# How a Small Helical Protein Meets NirD

What does the binder cover? It lies across one face of nitrite reductase small subunit NirD, from Actinomycetota, the smaller partner in an enzyme that reduces nitrite. The sequence used may be one domain of that protein. The covered surface is mixed: greasy side chains on strands and loops form its middle, and acidic and basic residues are scattered around them. The binder is a minibinder of 84 residues, and its second and third helices do most of the touching. Structures and outcomes alike are computed here, not measured, so experiments might disagree with them.

Target sequence: MIEVCAVDDVPLGEGRAATVAQRRIAIFHADSGWYALEDGCPHLGGPLSDGILADHCVVCPLHDRRFDLASGEALTDGEGVTAHRVEVRGDRVCVELAPARALASAA

Starting design: QRHILIFELRLAGRPLTLVYRAPNADELANPNALLAFVRREREKRFGSPEDLEPGSPEFLEFQEFNRLSFRFIRRHLRRVREQR

A model of the two together, with the target as the first chain:
Amino acid sequence: MIEVCAVDDVPLGEGRAATVAQRRIAIFHADSGWYALEDGCPHLGGPLSDGILADHCVVCPLHDRRFDLASGEALTDGEGVTAHRVEVRGDRVCVELAPARALASAA
Amino acid sequence: QRHILIFELRLAGRPLTLVYRAPNADELANPNALLAFVRREREKRFGSPEDLEPGSPEFLEFQEFNRLSFRFIRRHLRRVREQR
């Protein structure tokens, strides 16, 4: 687990971008808990950290692509994004990065 | 009677005024309603994003519209949460 930020750095209902081990990720503070995804939307690279949280997904600001916060699965057309594990330890938000495998999303 | 939402911004040093219908009470009720409102207004102005050439002036205006619209939604939803 890698510490990323304080809980207070991400208000409820919002997201925040961070760079962790040279990977750009988005941290989200949803009503249901904390989530992390790769930050770049697959289509045109729009930052998911600037998206809107709705139900259990984040909506990309560029093309209204929707991604499940827990799994990163695309709920609209296109590829999903990698989801990372999030754990709150005290007042700190910690992330465990999913393995960076070149062919994992292709399966 | 319609409410009008006006964005004044600068794109590449050039002044740009965007004029849109303001969302009504039902459209402001929750995130999905606001997102649907923004999507409809964006489609009226820009059509399908697939038809815009990346890097073109129209595409850059589309990106700025999205940035401002999503900023508006985030500020509104934050305001609602703080009043609960």
């Amino acid at each position: 687990m890698i510490e990323v930020c304080a809980v207070d750095d991400v208000p409820l209902g919002e997201g925040r971008a961070a760079t962790v081990a040279q990977r750009r990720i988005a941290i989200f503070h949803a009503d249901s808990g904390w989530y992390a995804l790769e930050d770049g939307c697959p289509h045109l690279g729009g930052p998911l950290s600037d998206g809107i949280l709705a139900d259990h997904c984040v909506v990309c600001p560029l093309h209204d692509r929707r991604f499940d916060l827990a799994s990163g699965e695309a709920l609209t057309d296109g590829e999903g994004v990698t989801a990372h594990r999030v754990e709150v330890r005290g007042d700190r938000v910690c992330v465990e990065l999913a393995p960076a495998r070149a062919l994992a999303s292709a399966a | 009677q319609r409410h009008i939402l006006i964005f004044e911004l600068r794109l590449a040093g050039r002044p740009l005024t965007l004029v849109y219908r303001a969302p009504n009470a039902d459209e402001l009720a929750n995130p999905n309603a606001l997102l649907a409102f923004v999507r409809r207004e964006r489609e009226k102005r820009f059509g399908s994003p697939e038809d815009l050439e990346p890097g073109s002036p129209e595409f850059l205006e589309f990106q700025e519209f999205n940035r401002l619209s999503f900023r508006f939604i985030r500020r509104h939803l934050r305001r609602v949460r703080e009043q609960r």

How does the starting design sit on this face? In its model, Leu35, Phe70 and Ile73 of the binder cover the target's Ile52, with Phe70 reaching on to Val59, Cys60 and Pro61. Around them, binder Arg42 pairs with the target's Asp64, and binder Arg78 and Arg81 pair with its Glu14. Each design below is compared with the best design so far, which at the outset is this one.

## The edge at Asp50 and Asp55

For binding to the target, is the R74E variant an upgrade or a downgrade? A downgrade, by prediction, so the starting design stays the best so far. Arg74, on helix 3, hydrogen-bonds to the backbone of the target's Asp50 and lies against Asp50 and Ile52. The model finds no dependable position for Glu74, so none of those contacts can be counted on. A likely reason is charge: the mutation puts an acid beside the acidic Asp50.

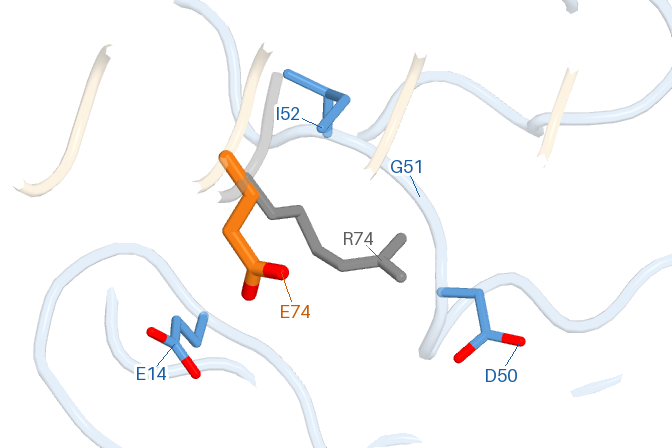
Close-up of R74E with the old side chain in gray, the new one in orange, and the target's Glu14, Asp50, Gly51 and Ile52 in blue. In every panel, a dashed line is a polar contact in that particular model; the text goes by what most predictions agree on, which may be fewer bonds.

Does N32R improve, impair or maintain binding? It likely impairs it, and the mutation is not kept. Asn32, on helix 2, makes hydrogen bonds to the target's Asp55 and Arg66. Arg32 has no reliable placement in the model, so that pairing is no longer seen. Asn is small and uncharged, which lets it serve an acid and a base together; a long, positive Arg probably suits the neighbouring Arg66 less well.

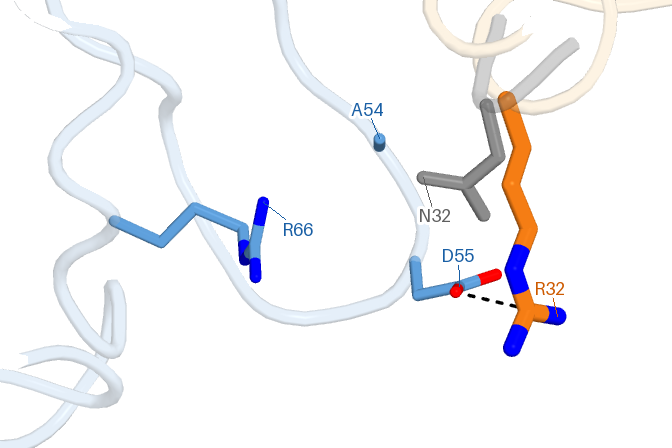
Close-up of N32R with the target's Ala54, Asp55 and Arg66.

## The middle of helix 3

Is R67F a gain-of-affinity mutation? Yes, affinity is predicted to improve, and the design carrying Phe67 becomes the best so far. The contacts do not say why. Position 67 is on helix 3, and neither the old Arg nor the new Phe holds a lasting contact with the target in this comparison. The mutation trades a charged side chain for an aromatic one, but how that helps is left open.

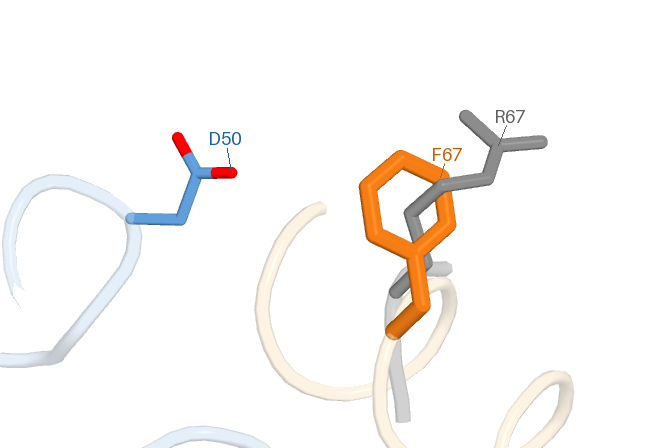
Close-up of R67F with the target's Asp50.

For binding to the target, is F70M a step up or a step down? A step down, the model predicts, so Phe70 stays. Phe70 lies on helix 3 and covers the target's Ile52, Val59, Cys60 and Pro61. Met70 keeps Ile52 and Pro61 but loses the other two. Elsewhere, binder Asn66 gains a contact with Leu62 while binder Phe62 loses His63. Met is greasy too, so the shortfall probably lies in giving up the broad, flat aromatic ring.

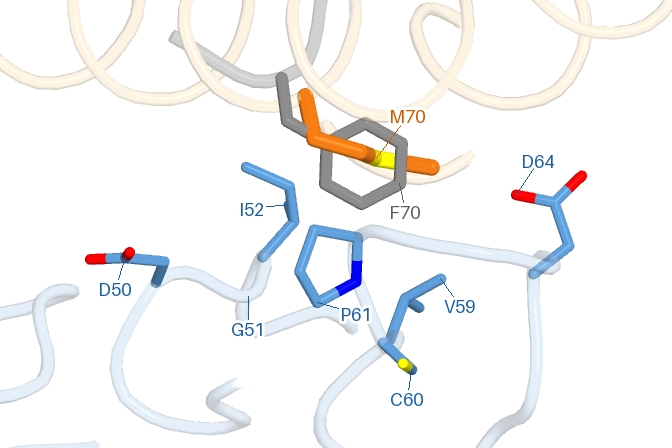
Close-up of F70M with the target's Asp50, Gly51, Ile52, Val59, Cys60, Pro61 and Asp64.

## Charged side chains and the Ile52 strand

Would R39N improve, impair or maintain binding? It likely impairs it, and by a large margin; Arg39 is retained. This helix 2 residue makes only a light contact with the target's Asp64, and Asn39 cannot be placed with confidence. Losing a positive charge near an acid is a plausible cause, although so slight a contact does not account for the size of the drop.

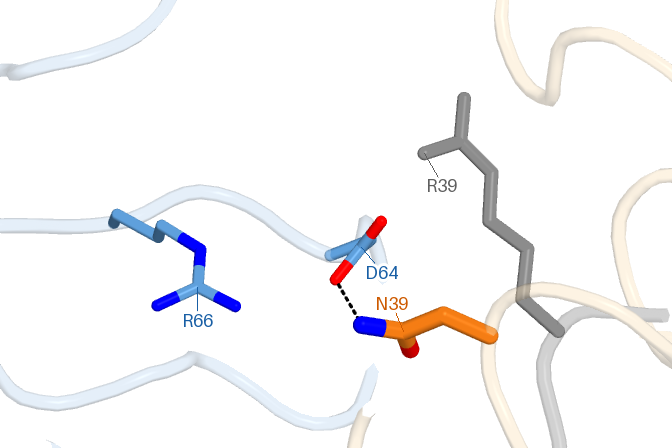
Close-up of R39N with the target's Asp64 and Arg66.

Is R81K a gain-of-affinity mutation? No, it is predicted to reduce affinity, and Arg81 remains. Near the end of helix 3, Arg81 hydrogen-bonds to the backbone of the target's Leu12, rests against Leu12 and Gly13, and forms a salt bridge with Glu14. Lys81 keeps only a faint touch on Leu12 and Gly13. Binder Phe62 also loses its contact with His63. Both side chains are positive, so charge alone does not seem to be enough here; Arg can make more hydrogen bonds than Lys, which may be what counts.

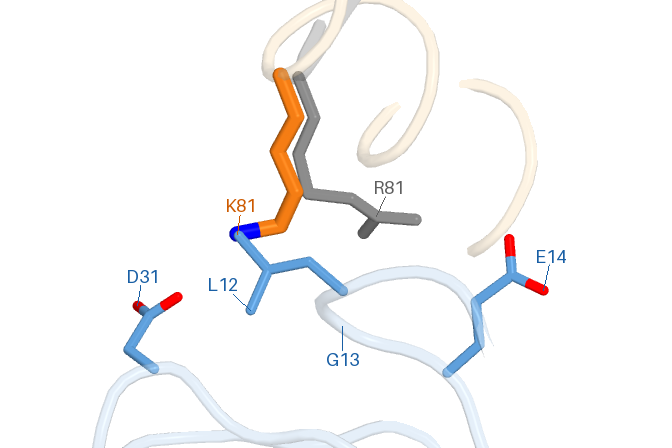
Close-up of R81K with the target's Leu12, Gly13, Glu14 and Asp31.

Taken together, are P31M and F70V an upgrade or a downgrade? A downgrade, and a large one by prediction, so neither mutation is carried forward. Pro31, at the helix 2 end of the interface, sits against the target's Ala54, while Phe70 covers Ile52, Val59, Cys60 and Pro61. Neither Met31 nor Val70 settles into a trustworthy position. Val is much smaller than Phe and would likely leave part of that greasy patch uncovered, but the pair was made together, so the loss cannot be divided between them.

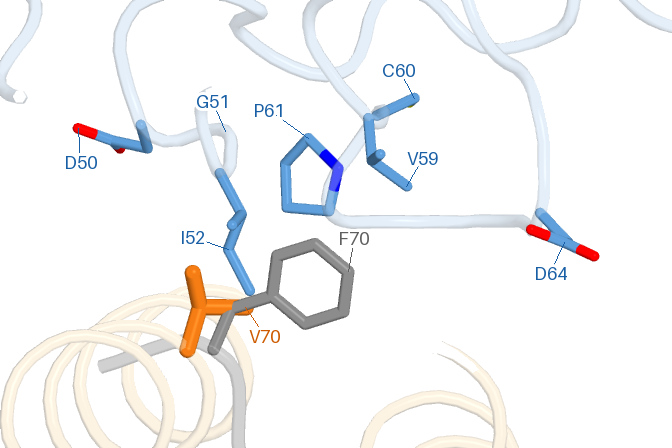
Close-up of F70V with the target's Asp50, Gly51, Ile52, Val59, Cys60, Pro61 and Asp64.

Do P49V and R78N together improve, impair or maintain binding? They likely impair it, and the best design so far is unchanged. Pro49, in the loop before helix 3, just grazes the target's His63. Arg78, on helix 3, forms a salt bridge with Glu14. The model is unsure where either replacement goes. Asn has no charge to offer Glu14, which may explain some of the loss, though this design cannot separate the two mutations.

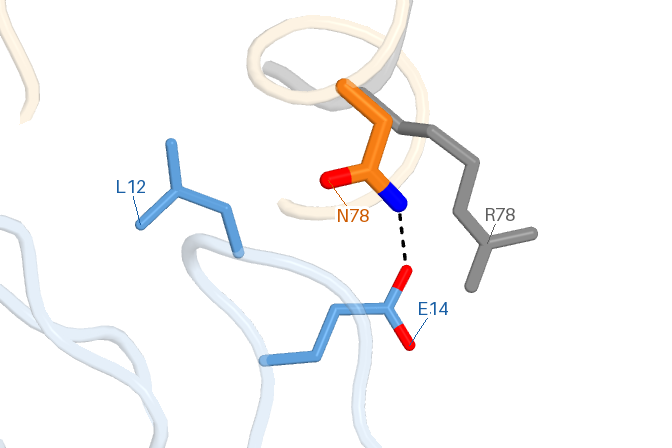
Close-up of R78N with the target's Leu12 and Glu14.

## From Leu62 back to Ile52

Is N66S a gain-of-affinity mutation? Yes, affinity is predicted to rise, and Ser66 joins the best design so far. The contacts would have suggested otherwise. Asn66, on helix 3, hydrogen-bonds to the backbone of the target's Leu62, whereas Ser66 shows just a weak contact with Pro61 and Leu62. The smaller side chain is evidently tolerated, but nothing in the contacts explains the gain.

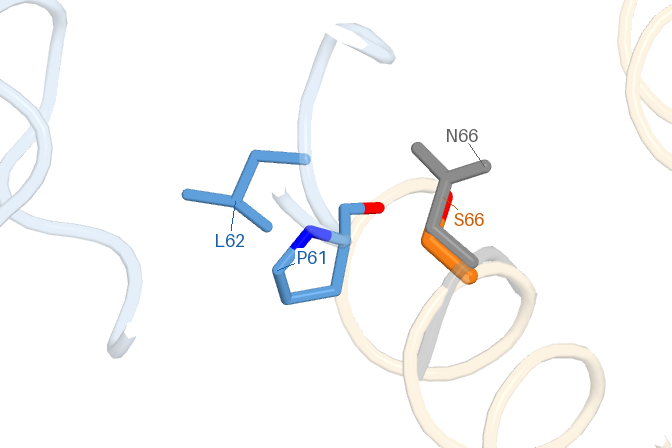
Close-up of N66S with the target's Pro61 and Leu62.

With L35M and I73F made together, is the result an upgrade or a downgrade? A downgrade, and again a large one in the model's view; Leu35 and Ile73 both stay. Leu35, on helix 2, sits on the target's Ile52 and Val59, and Ile73, on helix 3, meets Ile52 from the other helix. Neither new side chain is confidently placed. Both replacements are still greasy, so a change of size and shape against Ile52 is the likelier trouble, and which mutation matters more is unknown.

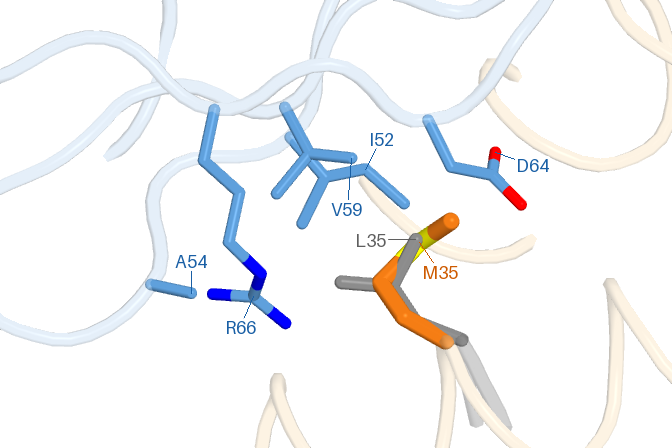
Close-up of L35M with the target's Ile52, Ala54, Val59, Asp64 and Arg66.

Does F70H improve, impair or maintain binding? It likely impairs it, so Phe70 is kept. Phe70 spans the target's Gly51, Ile52, Val59, Cys60 and Pro61. His70 holds on to Ile52 and Pro61 and adds a hydrogen bond to Asp64, while binder Ser66 gains a hydrogen bond to the backbone of Leu62 and a closer contact with that residue. These polar gains do not appear to repay the lost greasy cover, perhaps because His is a smaller and more polar ring.

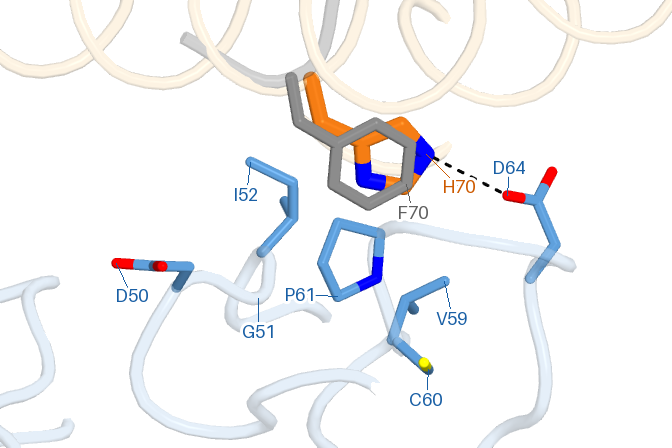
Close-up of F70H with the target's Asp50, Gly51, Ile52, Val59, Cys60, Pro61 and Asp64.

Is R78W a gain-of-affinity mutation? No, the prediction is reduced affinity, and Arg78 stays. Arg78 forms a salt bridge with the target's Glu14; Trp78 merely brushes it. Binder Gln63 also loses its contact with Leu62. Trp is large but uncharged, so it cannot replace the attraction between Arg and an acid, which is the probable reason for the loss.

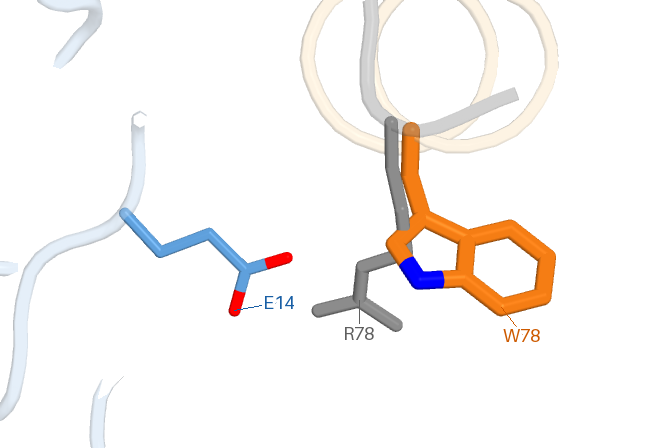
Close-up of R78W with the target's Glu14.

## The Leu44 loop and the Cys60 strand

Are E27D and F59Y, made together, an upgrade or a downgrade? An upgrade, by prediction, and both mutations enter the best design so far. Position 27, on helix 1, has no lasting contact with the target before or after. Phe59, on helix 3, sits against the target's Leu44, while Tyr59 touches Leu44 and His63 only lightly. The contacts therefore do not explain the gain, and credit cannot be assigned to either mutation.

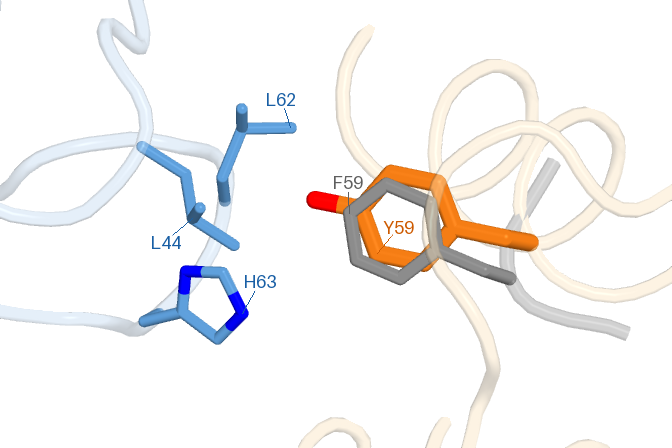
Close-up of F59Y with the target's Leu44, Leu62 and His63.

Would F70Y improve, impair or maintain binding? It likely maintains it, with a result about level with the best design so far, which keeps Phe70. Tyr70 holds every target residue that Phe70 covers, from Gly51 and Ile52 to Val59, Cys60 and Pro61. It also adds hydrogen bonds to the backbone of Cys60 and to Asp64. Meanwhile, binder Arg39 loses a salt bridge with that same Asp64. The gain and the loss may roughly cancel.

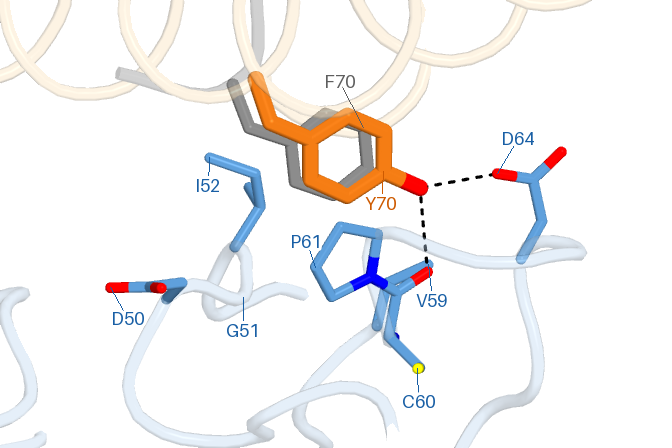
Close-up of F70Y with the target's Asp50, Gly51, Ile52, Val59, Cys60, Pro61 and Asp64.

## Asp64 and its neighbouring loop

Is R42K a gain-of-affinity mutation? Yes, affinity is predicted to improve, and Lys42 becomes part of the best design so far. Arg42, on helix 2, forms a salt bridge with the target's Asp64. Lys42 keeps that bridge and adds hydrogen bonds to the backbone of Pro61 and Leu62. Nearby, binder Glu50 gains a salt bridge with the target's Arg65, and Ser66 settles against Leu62. The likely benefit is that Lys retains the positive charge while also serving the loop's backbone.

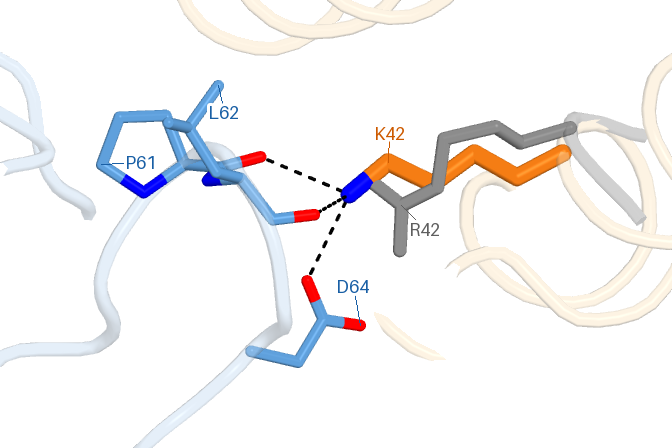
Close-up of R42K with the target's Pro61, Leu62 and Asp64.

For binding to the target, is R39K a step up or a step down? Neither; the model predicts a sideways move, and Arg39 stays. Arg39 touches the target's Asp64 lightly, and Lys39 lies more firmly against it. Since both are positive, the simplest reading is that the charge near Asp64 is preserved, and the closer contact brings no visible gain.

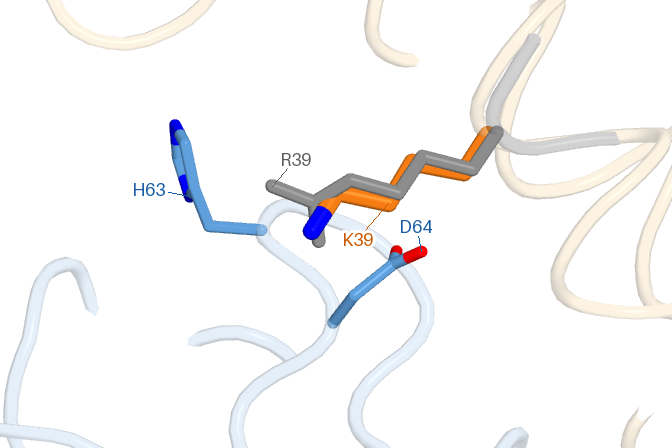
Close-up of R39K with the target's His63 and Asp64.

Does D51R improve, impair or maintain binding? It likely maintains it, and the best design so far still carries Asp51. This loop residue has no lasting contact with the target, and neither does Arg51. Even a full reversal of charge seems to matter little here, plausibly because the side chain stands apart from the interface.

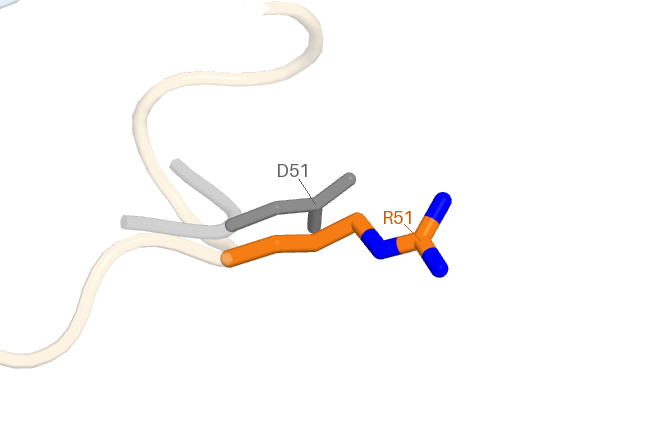
Close-up of D51R, with no target residue close enough to be drawn.

Are K42R and L68N together a gain in affinity? No, the pair is predicted to reduce it, and neither mutation is kept. Arg42 still forms the salt bridge with the target's Asp64 but loses Lys42's hydrogen bonds to the backbone of Pro61 and Leu62. The Glu50 bridge to Arg65 and the Ser66 contact with Leu62 go as well, while Pro49 gains His63. Position 68 has no lasting target contact with either residue. The result agrees with the earlier preference for Lys42, but L68N may also contribute.

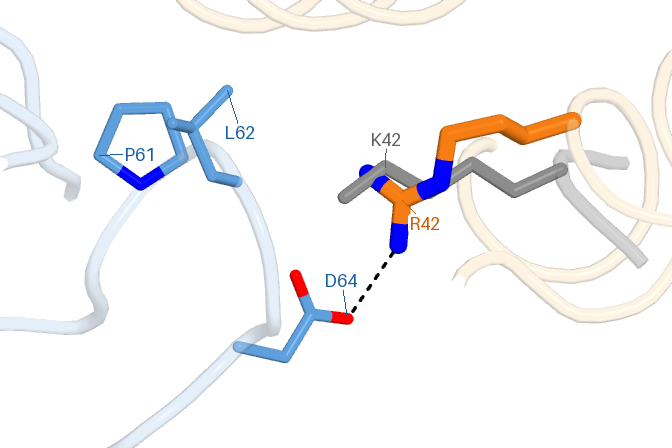
Close-up of K42R with the target's Pro61, Leu62 and Asp64.

## The whole interface

Which design is the best overall? It is the one carrying E27D, R42K, F59Y, N66S and R67F, and it is predicted to be far better than the starting design. In its final model, Phe67 does meet the target, lying against Pro47, Pro61 and Leu62.

Final design: QRHILIFELRLAGRPLTLVYRAPNADDLANPNALLAFVRREKEKRFGSPEDLEPGSPEYLEFQEFSFLSFRFIRRHLRRVREQR

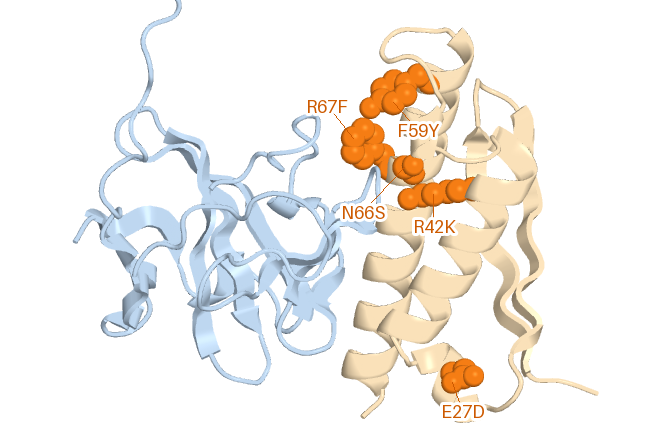
The whole final complex, with the target in pale blue, the binder in pale orange, and the side chains that differ from the start as orange spheres.

What does this target want from a binder? The predictions favor a greasy center with well-placed charges around it. Position 70 is the clearest case: it needs a large aromatic side chain over Ile52, Val59, Cys60 and Pro61. Phe and Tyr serve about equally, while Met and His fall short, and Val does badly in a design that also changed Pro31. Leu35 and Ile73 are best left alone, since changing both is costly, though their separate roles are unresolved.

Around that center, the target's acids favor positive partners, and the preferred one depends on the place. Facing Asp64, position 42 does better with Lys than with Arg, while position 39 accepts either but not Asn. Facing Glu14, Arg81 is preferred to Lys, and Arg78 to Trp; Asn78 also fares poorly, but alongside a second mutation. Beside Asp50, Arg74 should not become an acid, and between Asp55 and Arg66, the small, neutral Asn32 is favored over Arg.

Some gains remain lessons without a mechanism. Phe67 and Ser66 are each favored on their own, whereas Asp27 and Tyr59 are supported only as a pair. The thing to avoid is trading the aromatic cover or a matched charge for a side chain that merely adds a polar contact or bulk.